Engineer: The target is the TlpA disulfide reductase family protein from Xanthocytophaga flavus.

Target sequence: MAPDFVQSDTAGRQVHLSDFKGKYVLVDFWASWCSPCRQESPYLVKAYQQFKNKNFTILSISLDKNATNWQKAITADKLTWTHVSDLNFWKNAVAVQYSVDSIPFNLLLDPAGKIIALNLRTDAIEETLKAVLK

Starting minibinder: RLEEDLEELFDFLEDMFDEFQDRRNELADRGDPDYDEAIREIEEIMEMLAQMAMFVLRLLRSQ

Analyst: Every structure and binding outcome here is computed, not measured.

Engineer: Do M54G and L60I make the binder bind better?

Analyst: Yes, predicted binding goes up, and this design becomes the current lead. M54 lay against the target's W90 and D101, which glycine hardly reaches, while position 60 makes no lasting contact either way. New contacts appear elsewhere, including a salt bridge from binder D11 to target K91. Losing bulk may let the helix settle, but neither mutation is tested alone.

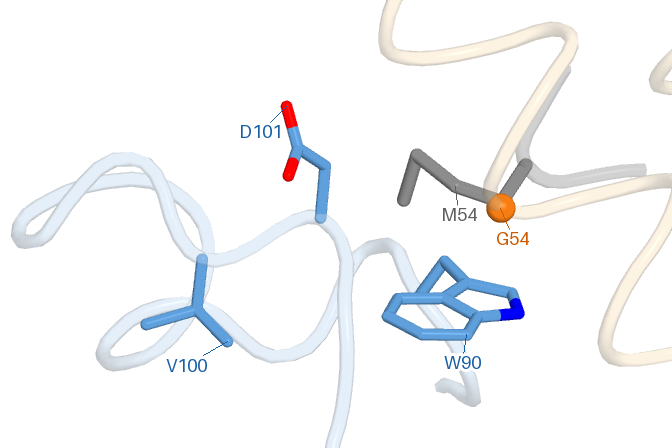
M54G beside target W90, V100 and D101, with the old side chain gray, the new one orange and target residues blue. Here and below, any dashes link polar atoms that lie close in one sampled model; the text follows the consensus of the predictions, so the two can differ.

Engineer: Do F17K and R58Q make the association less stable?

Analyst: Yes, far less stable in the prediction, which finds no reliable binding arrangement. F17 nestled against the target's W33, K65 and F89, and R58 formed a salt bridge with its D101. Lysine plausibly suits that aromatic, already positive patch poorly, and glutamine cannot pair charges.

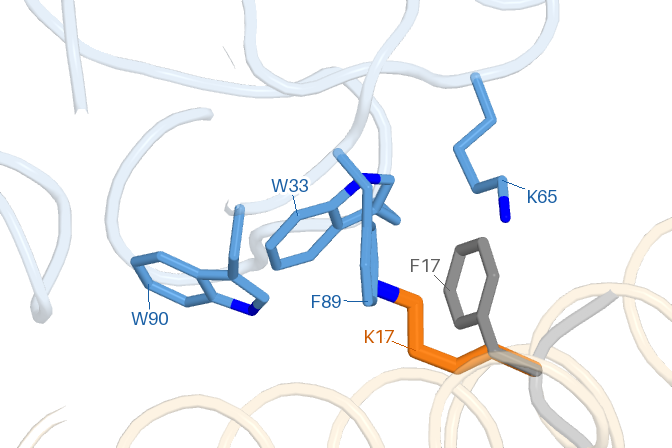
F17K overlaid on the earlier design's pose, near target W33, K65, F89 and W90.

Engineer: Identify the impact of Q21D and E47Q on binding strength.

Analyst: Predicted strength decreases. Q47 keeps glutamate's contacts with the target's C34 and S35. D21 gains a hydrogen bond to target N69, but binder N25 loses its own, and the D11 salt bridge goes. That exchange may be unfavorable.

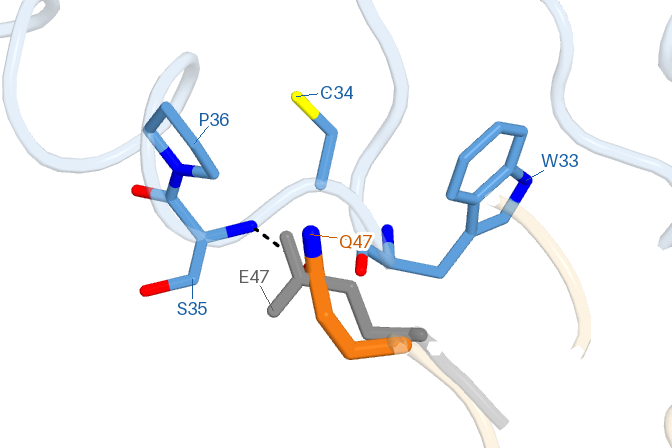
E47Q beside target W33, C34, S35 and P36.

Engineer: How does A53G with R61Q stack up against the current lead?

Analyst: Far behind it in the model. Glycine gives up alanine's packing on target F89 and can loosen a helix. Glutamine drops arginine's contact with target S99 and its hydrogen bond to the V100 backbone. Both salt bridges from binder D11 and R58 also disappear. Either mutation could be responsible.

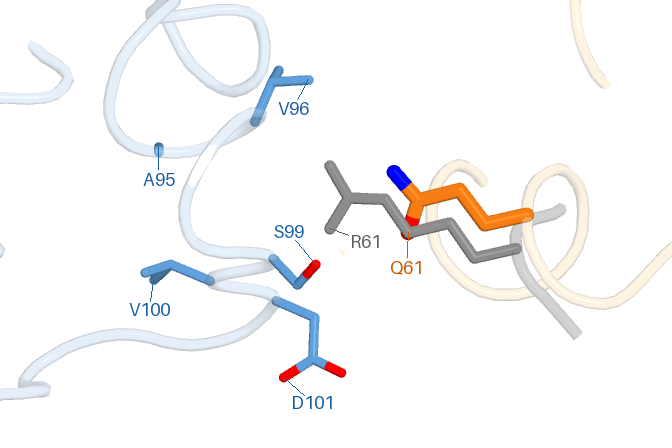
R61Q near target A95, V96, S99, V100 and D101.

Engineer: Do E47N and R58K improve binding?

Analyst: No, predicted binding stays about the same. N47 packs less but still hydrogen-bonds to the target's S35 backbone. K58 touches target D101 without the salt bridge, suggesting that this pairing is dispensable.

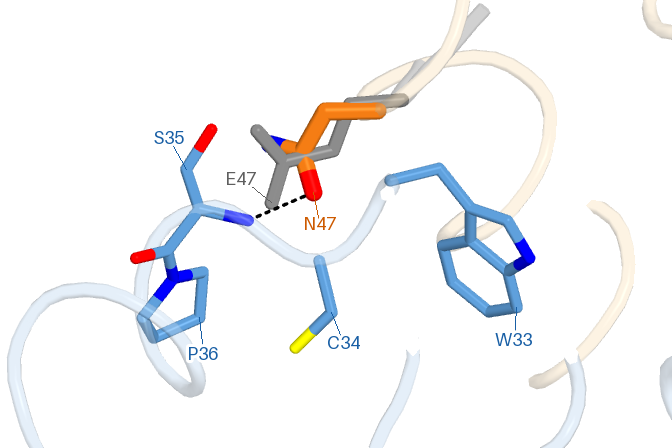
E47N beside target W33, C34, S35 and P36.

Engineer: Do D18S and Q21S destabilize the association?

Analyst: Yes, it is predicted to become less stable. D18 packed against target K65 and paired with its charge, whereas serine offers only a hydrogen bond. Position 21 just grazes the target before and after, so the lost charge pair is a plausible cause.

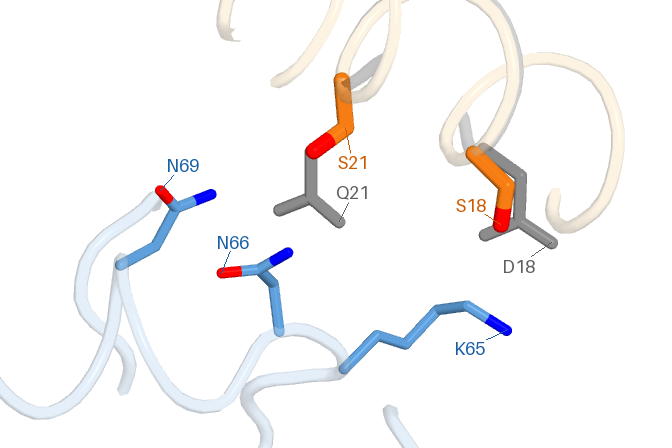
Q21S and D18S near target K65, N66 and N69.

Engineer: What do F17V and A50F do to binding strength?

Analyst: Computed strength falls sharply. V17 still meets the target's W33 and F89 but no longer K65. F50 trades target F89 for C34, the binder shifts, and its E47 loses hold of C34 and the S35 backbone. The ring may be too big for alanine's place, though shrinking F17 could matter too.

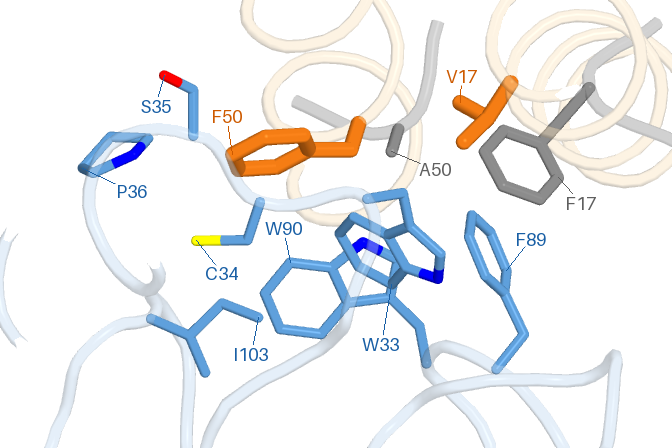
A50F and F17V among target W33, C34, S35, P36, F89, W90 and I103.

Engineer: Where do E14H and Q21L place the design?

Analyst: Far behind the current lead, by prediction. H14 stays against target F89, but the salt bridge to K65 becomes a hydrogen bond. L21 rests on target N66, and binder A53 loses F89. Histidine may fit awkwardly, or leucine may suit its polar surroundings poorly.

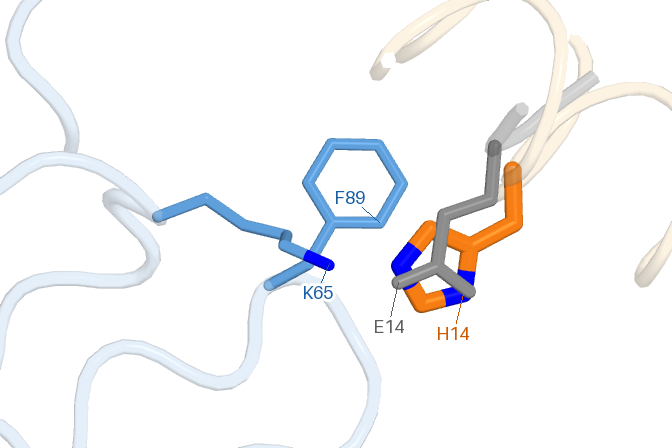
E14H beside target K65 and F89.

Engineer: Does the binder do better with E14D and E47Y?

Analyst: No, modelled binding is about the same. D14 preserves the salt bridge to target K65 and the contact with F89. Y47 gives up the hydrogen bond to the target's S35 backbone but lies against W33, C34 and P36, so broader packing may compensate.

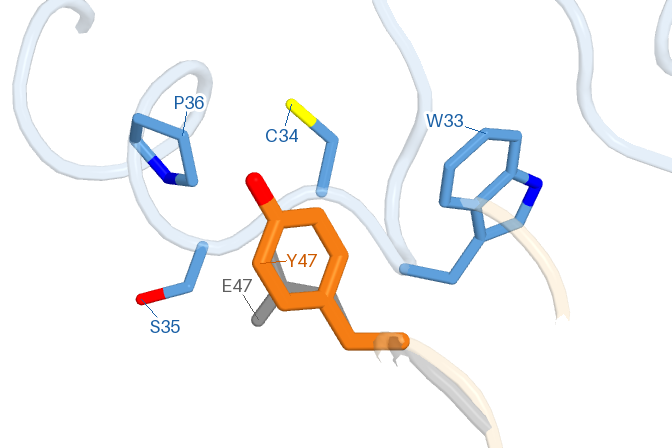
E47Y beside target W33, C34, S35 and P36.

Engineer: Is the association less stable with D18Y and Q21T?

Analyst: Yes, much less stable in the model. Y18 touches target K65 but cannot pair with its charge, and T21 only brushes target N69. Binder E14 and F17 also lose their hold on K65. As with D18S, removing this acid looks costly, although position 21 changes both times.

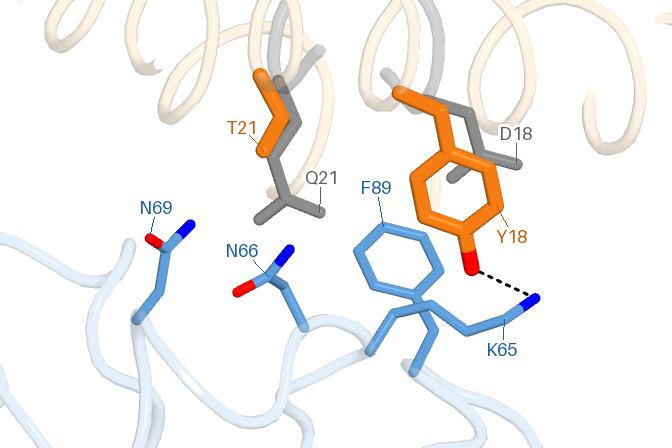
D18Y and Q21T near target K65, N66, N69 and F89.

Engineer: Identify the effect of E14S and L57F on binding strength.

Analyst: Predicted strength increases, and both mutations enter the current lead. L57 touched only target W90, while phenylalanine spans W90, K91 and V96, plausibly covering more nonpolar surface. S14 keeps the contact with target F89 and hydrogen-bonds to K65, so a salt bridge there appears optional. Binder R61 takes over the D101 salt bridge from R58, and Q21 settles against target N69. The credit belongs to the pair.

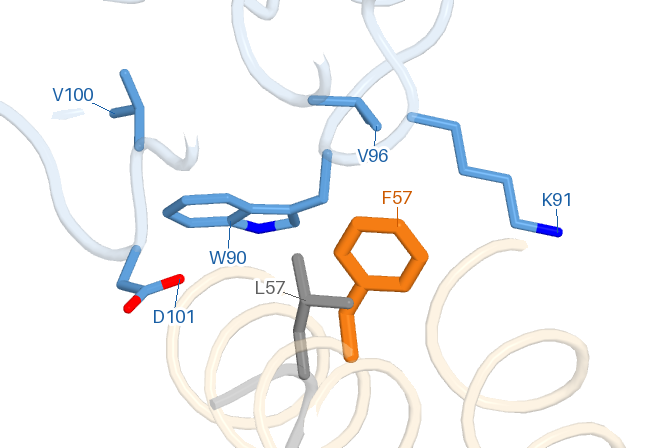
L57F beside target W90, K91, V96, V100 and D101.

Engineer: How does E37P with R61K compare with the current lead?

Analyst: Roughly level in the prediction. Binder position 37 makes no regular target contact with either residue. K61 loses the hydrogen bond to the target's V100 backbone but keeps the D101 salt bridge, which may be enough.

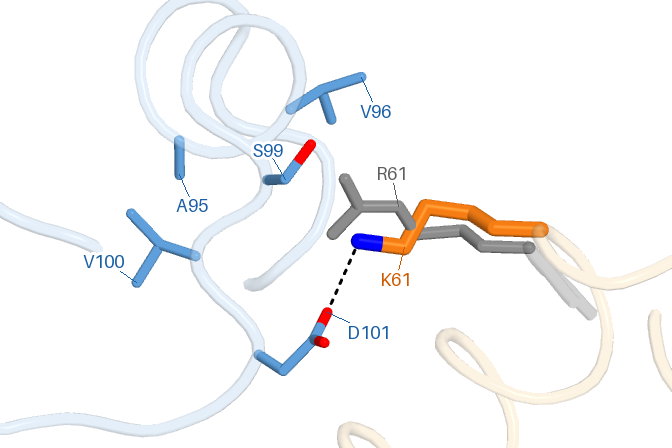
R61K near target A95, V96, S99, V100 and D101.

Engineer: Do E47V and F57R help binding?

Analyst: No, predicted binding is far worse. R57 keeps target W90 but loses V96 and K91, whose positive charge may repel it. V47 scarcely reaches the target's W33 and S35, offering neither the hydrogen bond nor tyrosine's broad packing. Both losses could contribute.

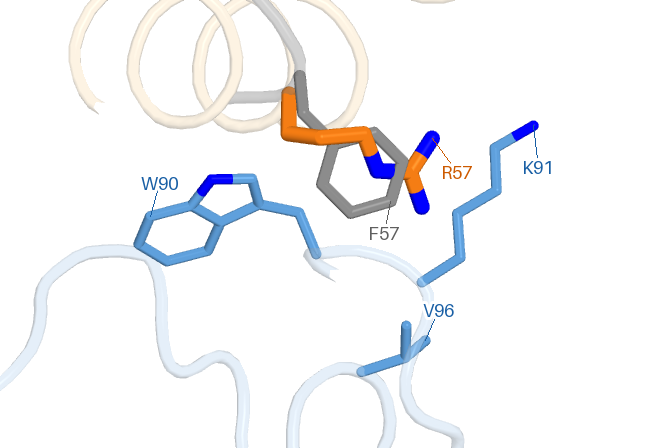
F57R beside target W90, K91 and V96.

Engineer: Do R58K and R61K together make the association less stable?

Analyst: No, computed stability is about the same. K58 rests against target D101 as arginine did, and K61 keeps its salt bridge while losing the V100 hydrogen bond. Either positive side chain seems to serve.

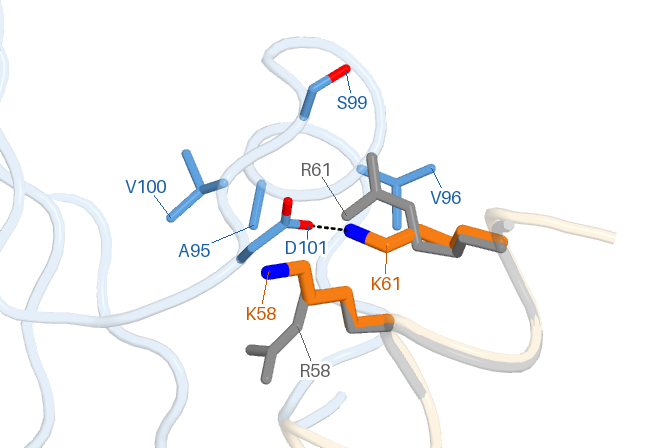
R61K and R58K near target A95, V96, S99, V100 and D101.

Engineer: What is the impact of F55I with R61K?

Analyst: Predicted strength is essentially unaffected. Neither residue at binder position 55 engages the target consistently, and K61 again pairs with target D101. A new salt bridge from binder E7 to target K91 brings no evident gain.

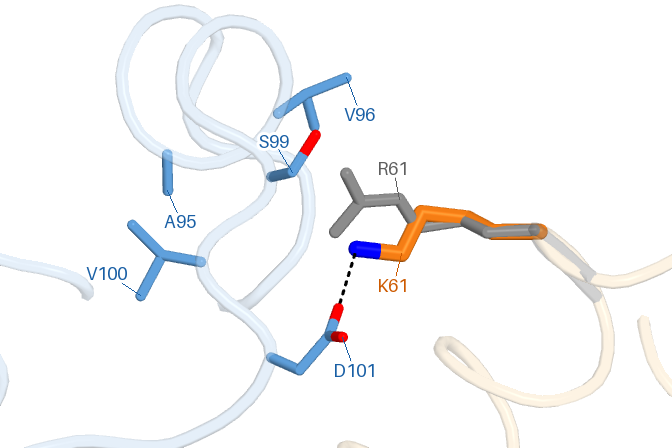
R61K near target A95, V96, S99, V100 and D101.

Engineer: How do Q21E and R58K stack up?

Analyst: About level with the current lead in the model. Q21 lay against target N69. Glutamate hydrogen-bonds to it and touches N66, but also approaches the target's negative D64, so the effects may cancel. K58 keeps the contact with target D101.

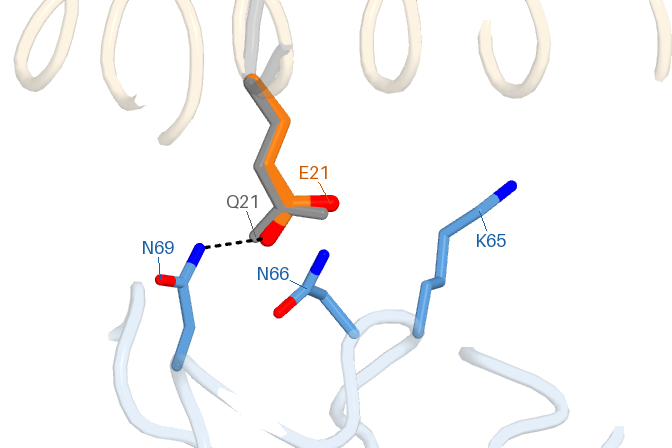
Q21E near target K65, N66 and N69.

Engineer: Do N25D and F55I make the binder bind better?

Analyst: No, it is predicted to bind worse. D25 loses asparagine's hydrogen bond to target N69, although binder Q21 gains one, and binder F17 slips off target F89. I55 again has no regular contact and was tolerated earlier, so N25D is the likelier cause. Unlike asparagine, aspartate's side chain cannot donate a hydrogen bond.

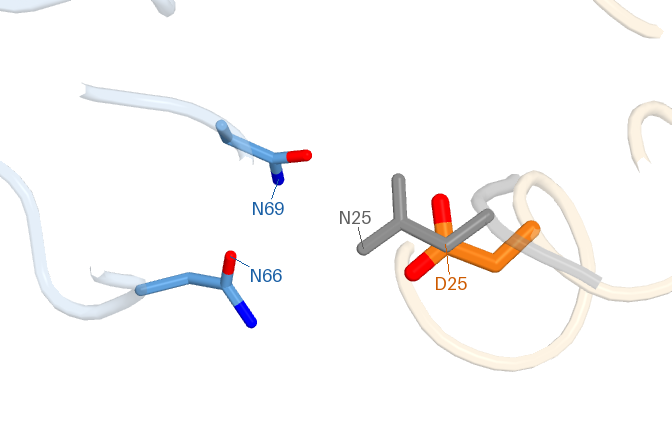
N25D near target N66 and N69.

Engineer: Which design is best overall?

Analyst: The one carrying M54G, L60I, E14S and L57F, which is predicted to bind far better than the start and has a confidently modelled interface.

Final sequence: RLEEDLEELFDFLSDMFDEFQDRRNELADRGDPDYDEAIREIEEIMEMLAQMAGFVFRLIRSQ

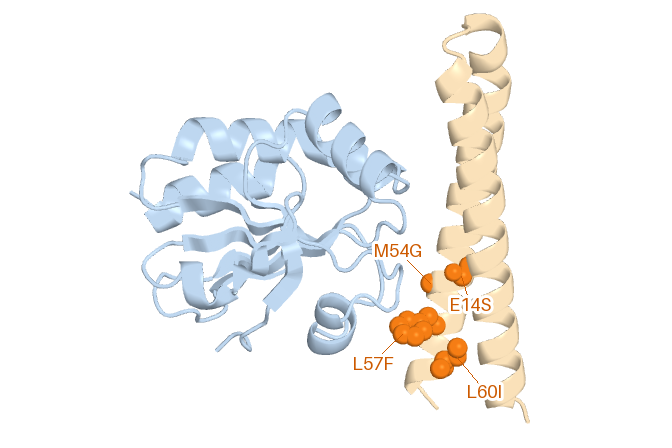
The final complex, with the target pale blue, the binder pale orange and side chains that differ from the start as orange spheres.

Engineer: What does this target want from a binder?

Analyst: The predictions favor nonpolar packing around the target's W33, F89 and W90: binder F10 and F17, small alanines at 50 and 53, and phenylalanine at 57 reaching V96. Glycine at 54 accompanies a gain.

Around that patch, they favor an acid at binder position 18 and serine or an acid at 14, both facing target K65. Glutamine or glutamate at 21 and asparagine at 25 suit target N69. Arginine or lysine works at 58 and 61, beside target D101. Position 47 accepts a hydrogen-bonding partner for the target's S35 backbone, or a broadly packing tyrosine.

The predictions argue against positive charge at binder positions 17 and 57, bulk at 50, and losing the charges at 18 and 61 or the amide at 25. Because every mutation comes paired with another, these single-position preferences remain inferences.